# Mutations at the interface of an Fv designed against a YlxR family protein

The starting design is an antibody Fv modelled against a YlxR family protein from Tepidiforma. Every binding effect and structure described here comes from computation, not from experiment.

Target: MRLVRAPDGHVRIDPTGRAAGRGAYLHPYRECWEKALRGGTIKHALKVTPAVDDLEALRAFGLALPAKEGDCV

Starting design: VH: EVQLQQSGAELVKPGASVKLSCTASGFTITNTFMHWVKQRPEQGLEWIGRIFPSAGLTRYDPKFQGKATITADTSSNSAYLQVSSLTSEDTAVYYCARNNTDIGIASYWGQGTSVTVSS VL: DIQMTQTTSSLSASLGDRVTISCRASQDVSTYLNWYQQKPDGTVKLLIYYASRLQSGVPSRFSGSGSGTDYSLTISNLEQEDVATYFCQQNKGYSLTFGGGTKLEIK

Residues are numbered sequentially along each chain. The heavy chain covers a largely nonpolar surface: heavy Asn31, Phe33, Phe52 and Thr101 lie along the target helix bearing Ala57, Ala60, Phe61 and Ala64, and heavy Arg50 hydrogen-bonds to that Ala64's backbone. Heavy Ala55 meets target Ile13, while heavy Leu57 spans target Pro15 and Phe61.

Light Tyr32 rests against target Arg30 and Ala67 and hydrogen-bonds to target Glu31. The backbones of light Asn91 and Lys92 bond to target Arg30 and Ala67, respectively. Each design is made from the best one so far, called the parent, and compared with it.

## Heavy N31P, light Y32K

The heavy N31P, light Y32K variant is dropped: it is predicted to bind far worse. It cannot be placed reliably, so its contacts are unknown. Lysine may be repelled by target Arg30, where tyrosine offers a flat ring, and proline may distort the loop beside target Ala57.

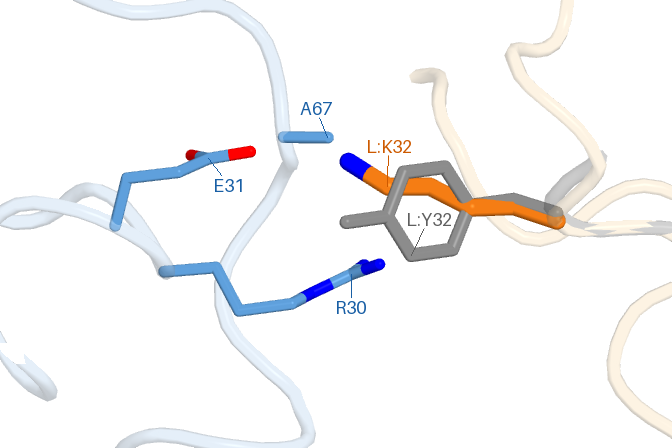
Light Y32K laid onto the parent's pose, with the old side chain gray, the new one orange and target Arg30, Glu31 and Ala67 blue. Throughout, dashed lines are the polar contacts of just the one model drawn; the text goes by what most predictions agree on, which may be fewer bonds.

## Heavy T101V, light K92Y

The computed effect of heavy T101V with light K92Y is strongly unfavorable for binding, and no dependable pose emerges. The parent's contacts do not explain this: valine is about the size of the threonine on target Ala60, and light Lys92 holds target Ala67 through backbone atoms that tyrosine shares.

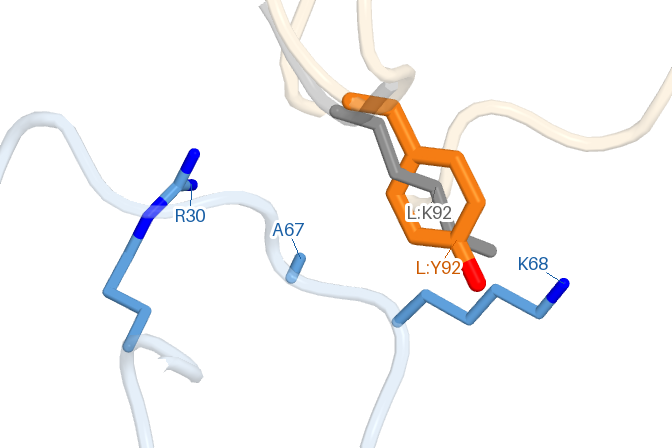
Light K92Y laid onto the parent's pose, with target Arg30, Ala67 and Lys68.

## Heavy L57I, T101S, G104I, light G93N

With heavy L57I, T101S and G104I plus light G93N, the design is modelled as a severely compromised binder of uncertain placement. Both glycines graze the target in the parent, at Leu63 and Pro66, so adding side chains may strain their loops. Reshaping heavy Leu57 could also disturb its fit against target Pro15 and Phe61.

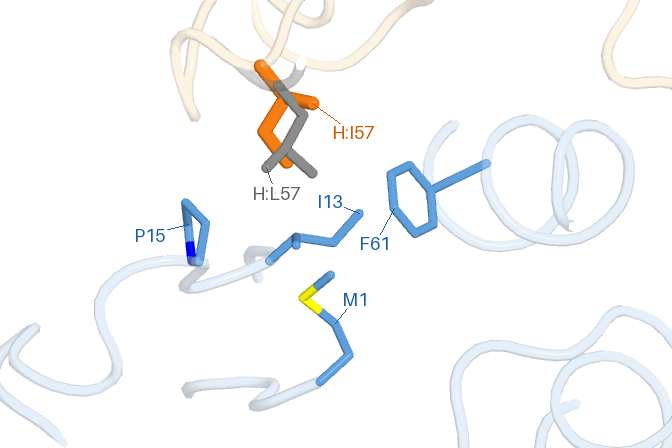
Heavy L57I with target Met1, Ile13, Pro15 and Phe61.

## Heavy F33Y, light Y32A

Heavy F33Y with light Y32A seems to diminish predicted affinity sharply, leaving the pose unresolved. The added hydroxyl may be awkward to bury against nonpolar target Phe61 and Ala64, while alanine gives up the ring beside target Arg30. Either could be responsible.

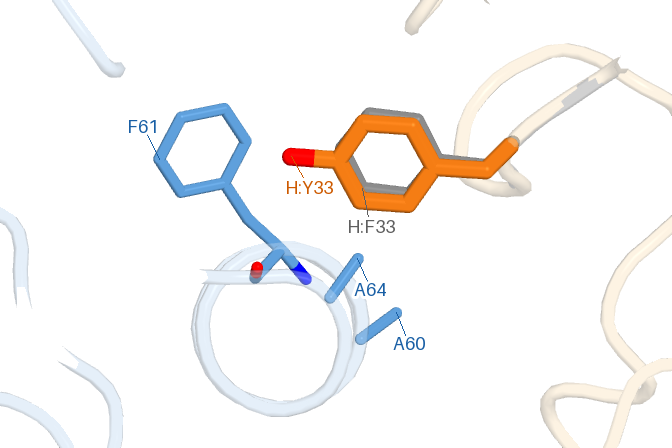
Heavy F33Y laid onto the parent's pose, with target Ala60, Phe61 and Ala64.

## Light N91S, K92N

For the light N91S, K92N variant, predicted binding strength shrinks greatly, and the Fv finds no clear position. Both original residues bond to the target through their backbones, so the side chains may matter indirectly, by shaping the loop.

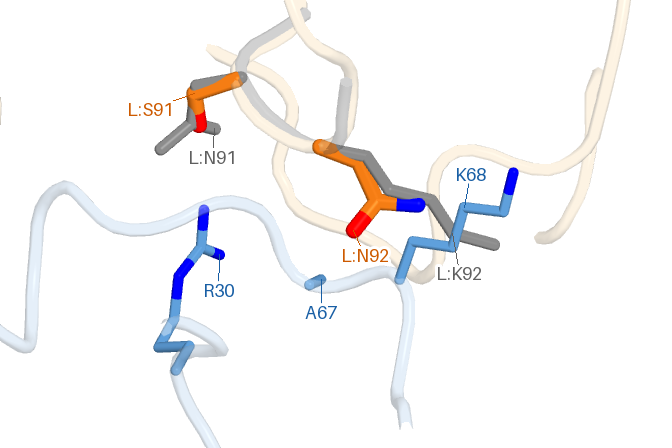
Light K92N and N91S laid onto the parent's pose, with target Arg30, Ala67 and Lys68.

## Heavy L57A, G104R, light N91H, K92G

The design with heavy L57A and G104R plus light N91H and K92G is dropped, as it is expected to bind far worse. Without a trustworthy pose, the causes are conjecture. Alanine offers less surface to target Pro15 and Phe61, arginine brings charge near target Leu63, and the light mutations may unsettle the backbone bonds.

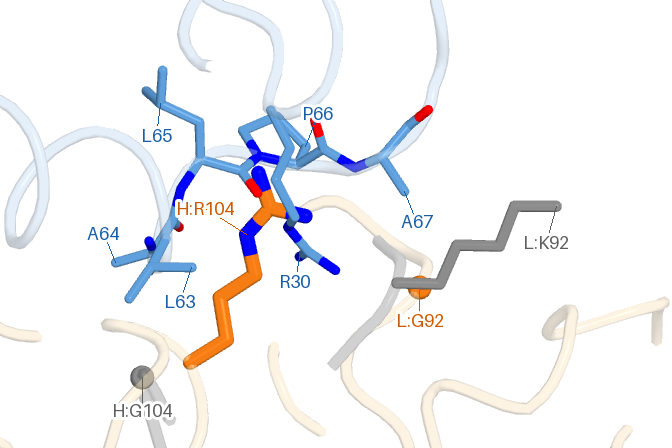
Light K92G and heavy G104R laid onto the parent's pose, with target Arg30 and Leu63 through Ala67.

## Light Y32F, N91S

The predicted effect of light Y32F with N91S is highly unfavorable, and the binding geometry is uncertain. Phenylalanine keeps the ring but lacks a hydroxyl to offer target Glu31. However, N91S also appears in an earlier losing design, so the hydroxyl cannot be singled out.

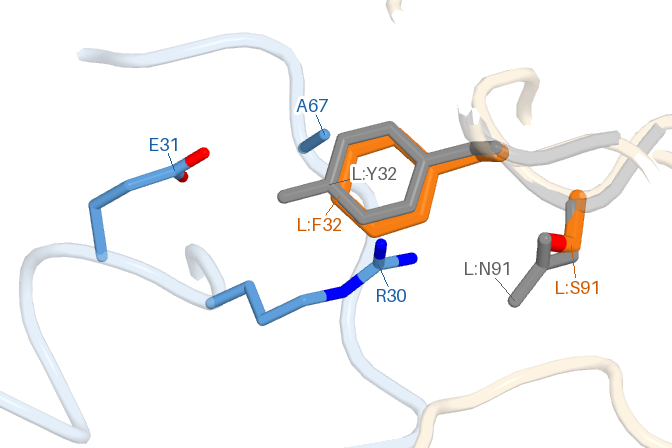
Light Y32F and N91S laid onto the parent's pose, with target Arg30, Glu31 and Ala67.

## Heavy T32Q, light Y32T

Heavy T32Q with light Y32T behaves in the prediction as a much weaker binder with no settled pose. Heavy Thr32 has no lasting target contact, so any effect there is probably indirect. On the light chain, branched threonine may fit poorly where the ring meets target Arg30 and Ala67.

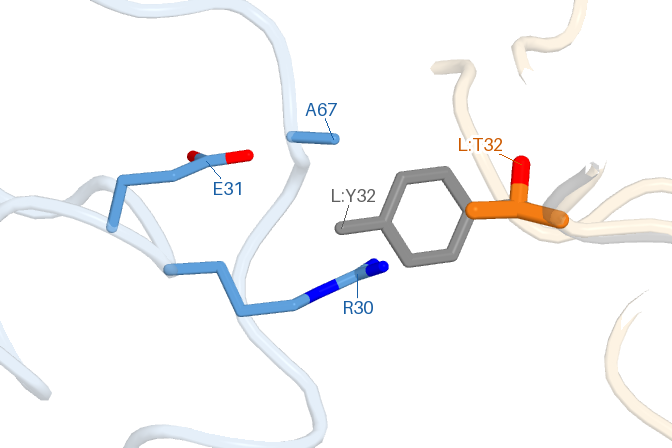
Light Y32T laid onto the parent's pose, with target Arg30, Glu31 and Ala67.

## Heavy A55S, light G93R

Heavy A55S with light G93R appears to cut computed affinity steeply, so the starting design remains the parent. The new contacts cannot be assigned. Serine puts a polar group by target Ile13, and arginine may crowd or constrain the loop near target Pro66.

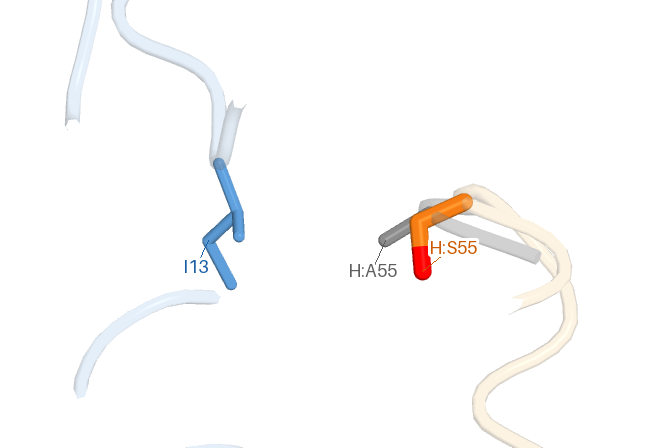
Heavy A55S laid onto the parent's pose, with target Ile13.

## Heavy R50T, R59Y, T101V, light Y94L

For the design with heavy R50T, R59Y and T101V plus light Y94L, predicted binding strength grows, and all four mutations pass into the new parent. Heavy Val101 keeps the contact with target Ala60, trading a hydroxyl for a methyl that plausibly suits alanine better. Light Leu94 sits against target Pro66, which tyrosine only brushes.

At heavy position 59, faint contacts shift from target Ala64 and Pro66 to Met1 and Phe61. Heavy Thr50 loses arginine's hold on target Ala64. Better nonpolar packing may outweigh that loss, but no mutation is isolated.

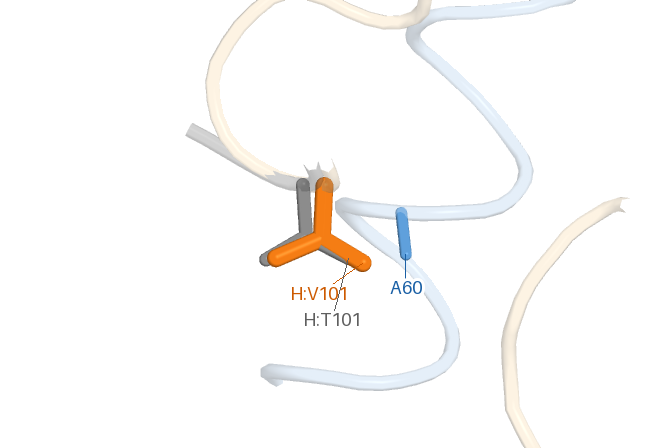
Heavy T101V with target Ala60.

## Heavy T50R, light L94E

The heavy T50R, light L94E variant is a keeper: it is predicted to bind better and becomes the parent. The restored arginine regains both its packing against target Ala64 and its hydrogen bond to that backbone, which threonine is probably too short to reach.

Light Glu94 still lies against target Pro66, presumably through its methylene groups, and heavy Leu57 now also meets target Met1. The recovered bond is an appealing explanation, though glutamate may contribute.

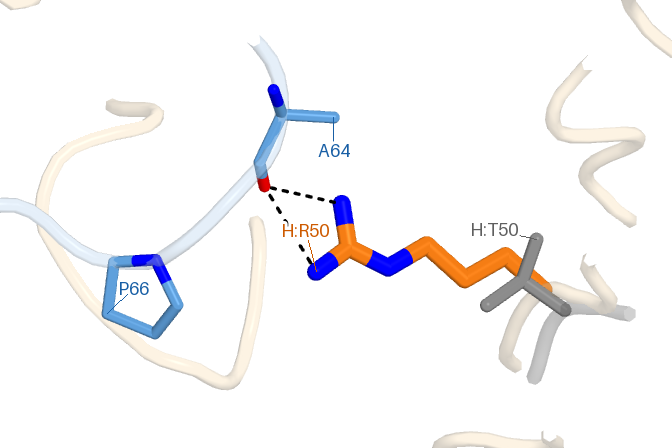
Heavy T50R with target Ala64 and Pro66.

## Heavy F52Y, D102E

The computed effect of heavy F52Y with D102E is unfavorable for binding, and the parent stays. In the parent, heavy Asp102 forms a salt bridge with target Arg59. Glutamate loses it and only skims target Leu63, suggesting that length matters as well as charge.

Heavy Tyr52 keeps target Phe61 and adds Ile13, but heavy Arg50 loses its packing against target Ala64. The added contact apparently does not repay the losses.

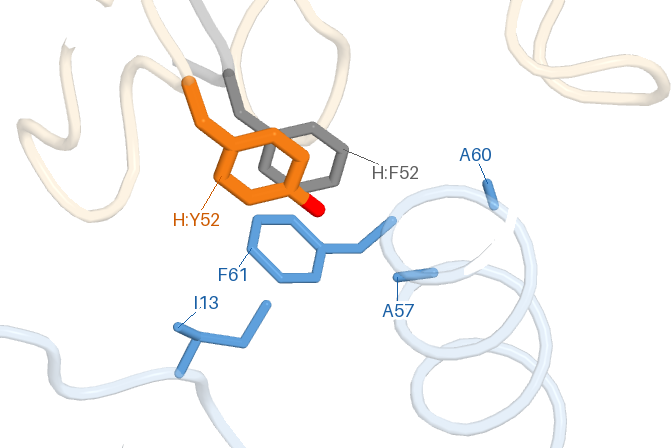
Heavy F52Y with target Ile13, Ala57, Ala60 and Phe61.

## Heavy L57F, light Y32S

Heavy L57F with light Y32S seems to enhance predicted affinity, and both are carried forward. Phenylalanine meets target Met1, Pro15 and Phe61 as leucine does, perhaps filling this nonpolar patch more fully. Heavy Phe52 also gains target Ala60.

Light Ser32 exchanges tyrosine's packing against target Arg30 and Ala67 for a hydrogen bond to Arg30. Light Tyr50 now both lies against that arginine and bonds to it, possibly because serine leaves room. Lysine, alanine, phenylalanine and threonine at light position 32 come with other mutations and an earlier parent, so their poor results do not prove serine unique.

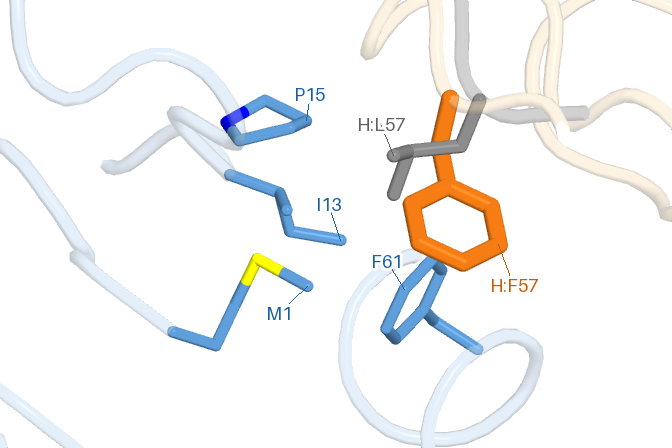
Heavy L57F with target Met1, Ile13, Pro15 and Phe61.

## Heavy F52L, A55Y, F57G, V101P

With heavy F52L, A55Y, F57G and V101P, the design is modelled as a badly compromised binder and is set aside. Heavy Gly57 abandons target Met1, Pro15 and Phe61. Heavy Leu52 keeps target Phe61 but loses Ala60, which heavy Pro101 only grazes.

Heavy Tyr55 reaches just the residues alanine already covers, target Ile13 and Pro15, and light Tyr50 lets go of target Arg30. The broad loss of packing probably explains the fall.

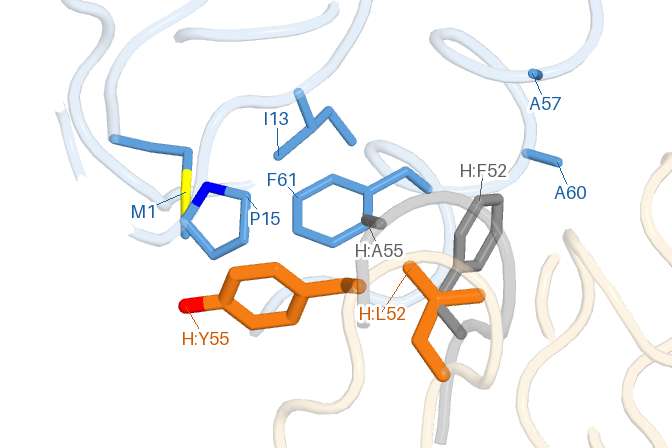
Heavy A55Y and F52L with target Met1, Ile13, Pro15, Ala57, Ala60 and Phe61.

## Heavy F57L, light K92N

For the heavy F57L, light K92N variant, expected binding strength shrinks, and the parent is retained. Leucine holds target Pro15 and Phe61 but loses Met1. Light Asn92 still bonds to the backbone of target Ala67, and light Tyr50 gains a bond to that of target Leu63.

However, light Asn91 loses its bond to target Arg30, and light Glu94 leaves target Pro66. Both the smaller heavy side chain and a shifted light loop may contribute.

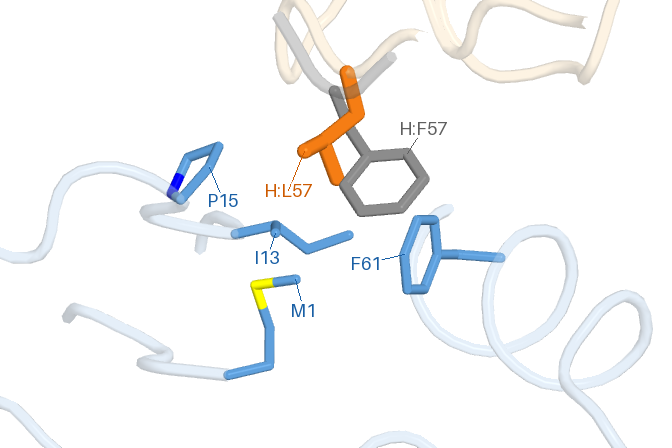
Heavy F57L with target Met1, Ile13, Pro15 and Phe61.

## The final design: heavy L57F, R59Y, T101V, light Y32S, Y94E

The best design carries these five mutations. It is predicted to bind far better than the start, with a confidently modelled interface.

Final design: VH: EVQLQQSGAELVKPGASVKLSCTASGFTITNTFMHWVKQRPEQGLEWIGRIFPSAGFTYYDPKFQGKATITADTSSNSAYLQVSSLTSEDTAVYYCARNNVDIGIASYWGQGTSVTVSS VL: DIQMTQTTSSLSASLGDRVTISCRASQDVSTSLNWYQQKPDGTVKLLIYYASRLQSGVPSRFSGSGSGTDYSLTISNLEQEDVATYFCQQNKGESLTFGGGTKLEIK

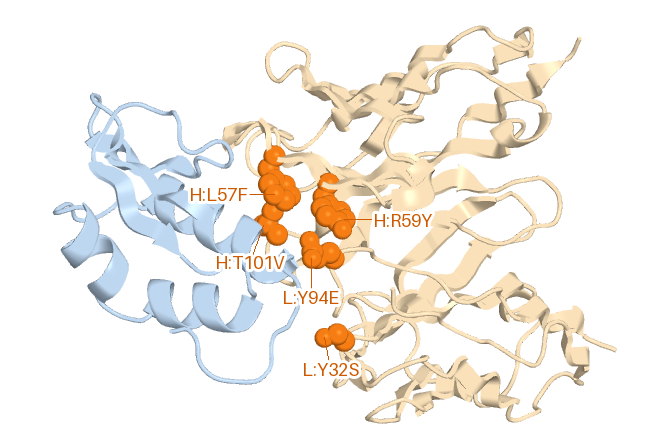
The final complex, with the target pale blue, the binder pale orange and side chains that differ from the start as orange spheres.

## What this target wants

The predictions favor nonpolar cover over target Met1, Ile13, Pro15, Ala60, Phe61 and Ala64: phenylalanine at heavy 33, 52 and 57, alanine at heavy 55 and valine at heavy 101. Around this patch they favor polar groups of suitable reach, with heavy Arg50 bonding to the backbone of target Ala64 and heavy Asp102 pairing with target Arg59.

They also favor hydroxyl-bearing light Ser32 and Tyr50 around target Arg30, unchanged light Asn91 and Lys92 for their backbone bonds, and a side chain at light 94 that lies against target Pro66. Light Asp28 remains near target Glu69, a possible repulsion that no design addresses.

The predictions argue against shrinking heavy 57, adding hydroxyls to the nonpolar patch, introducing proline into contact loops, and replacing heavy Gly104 or light Gly93. Because every design combines mutations, each of these preferences is an inference.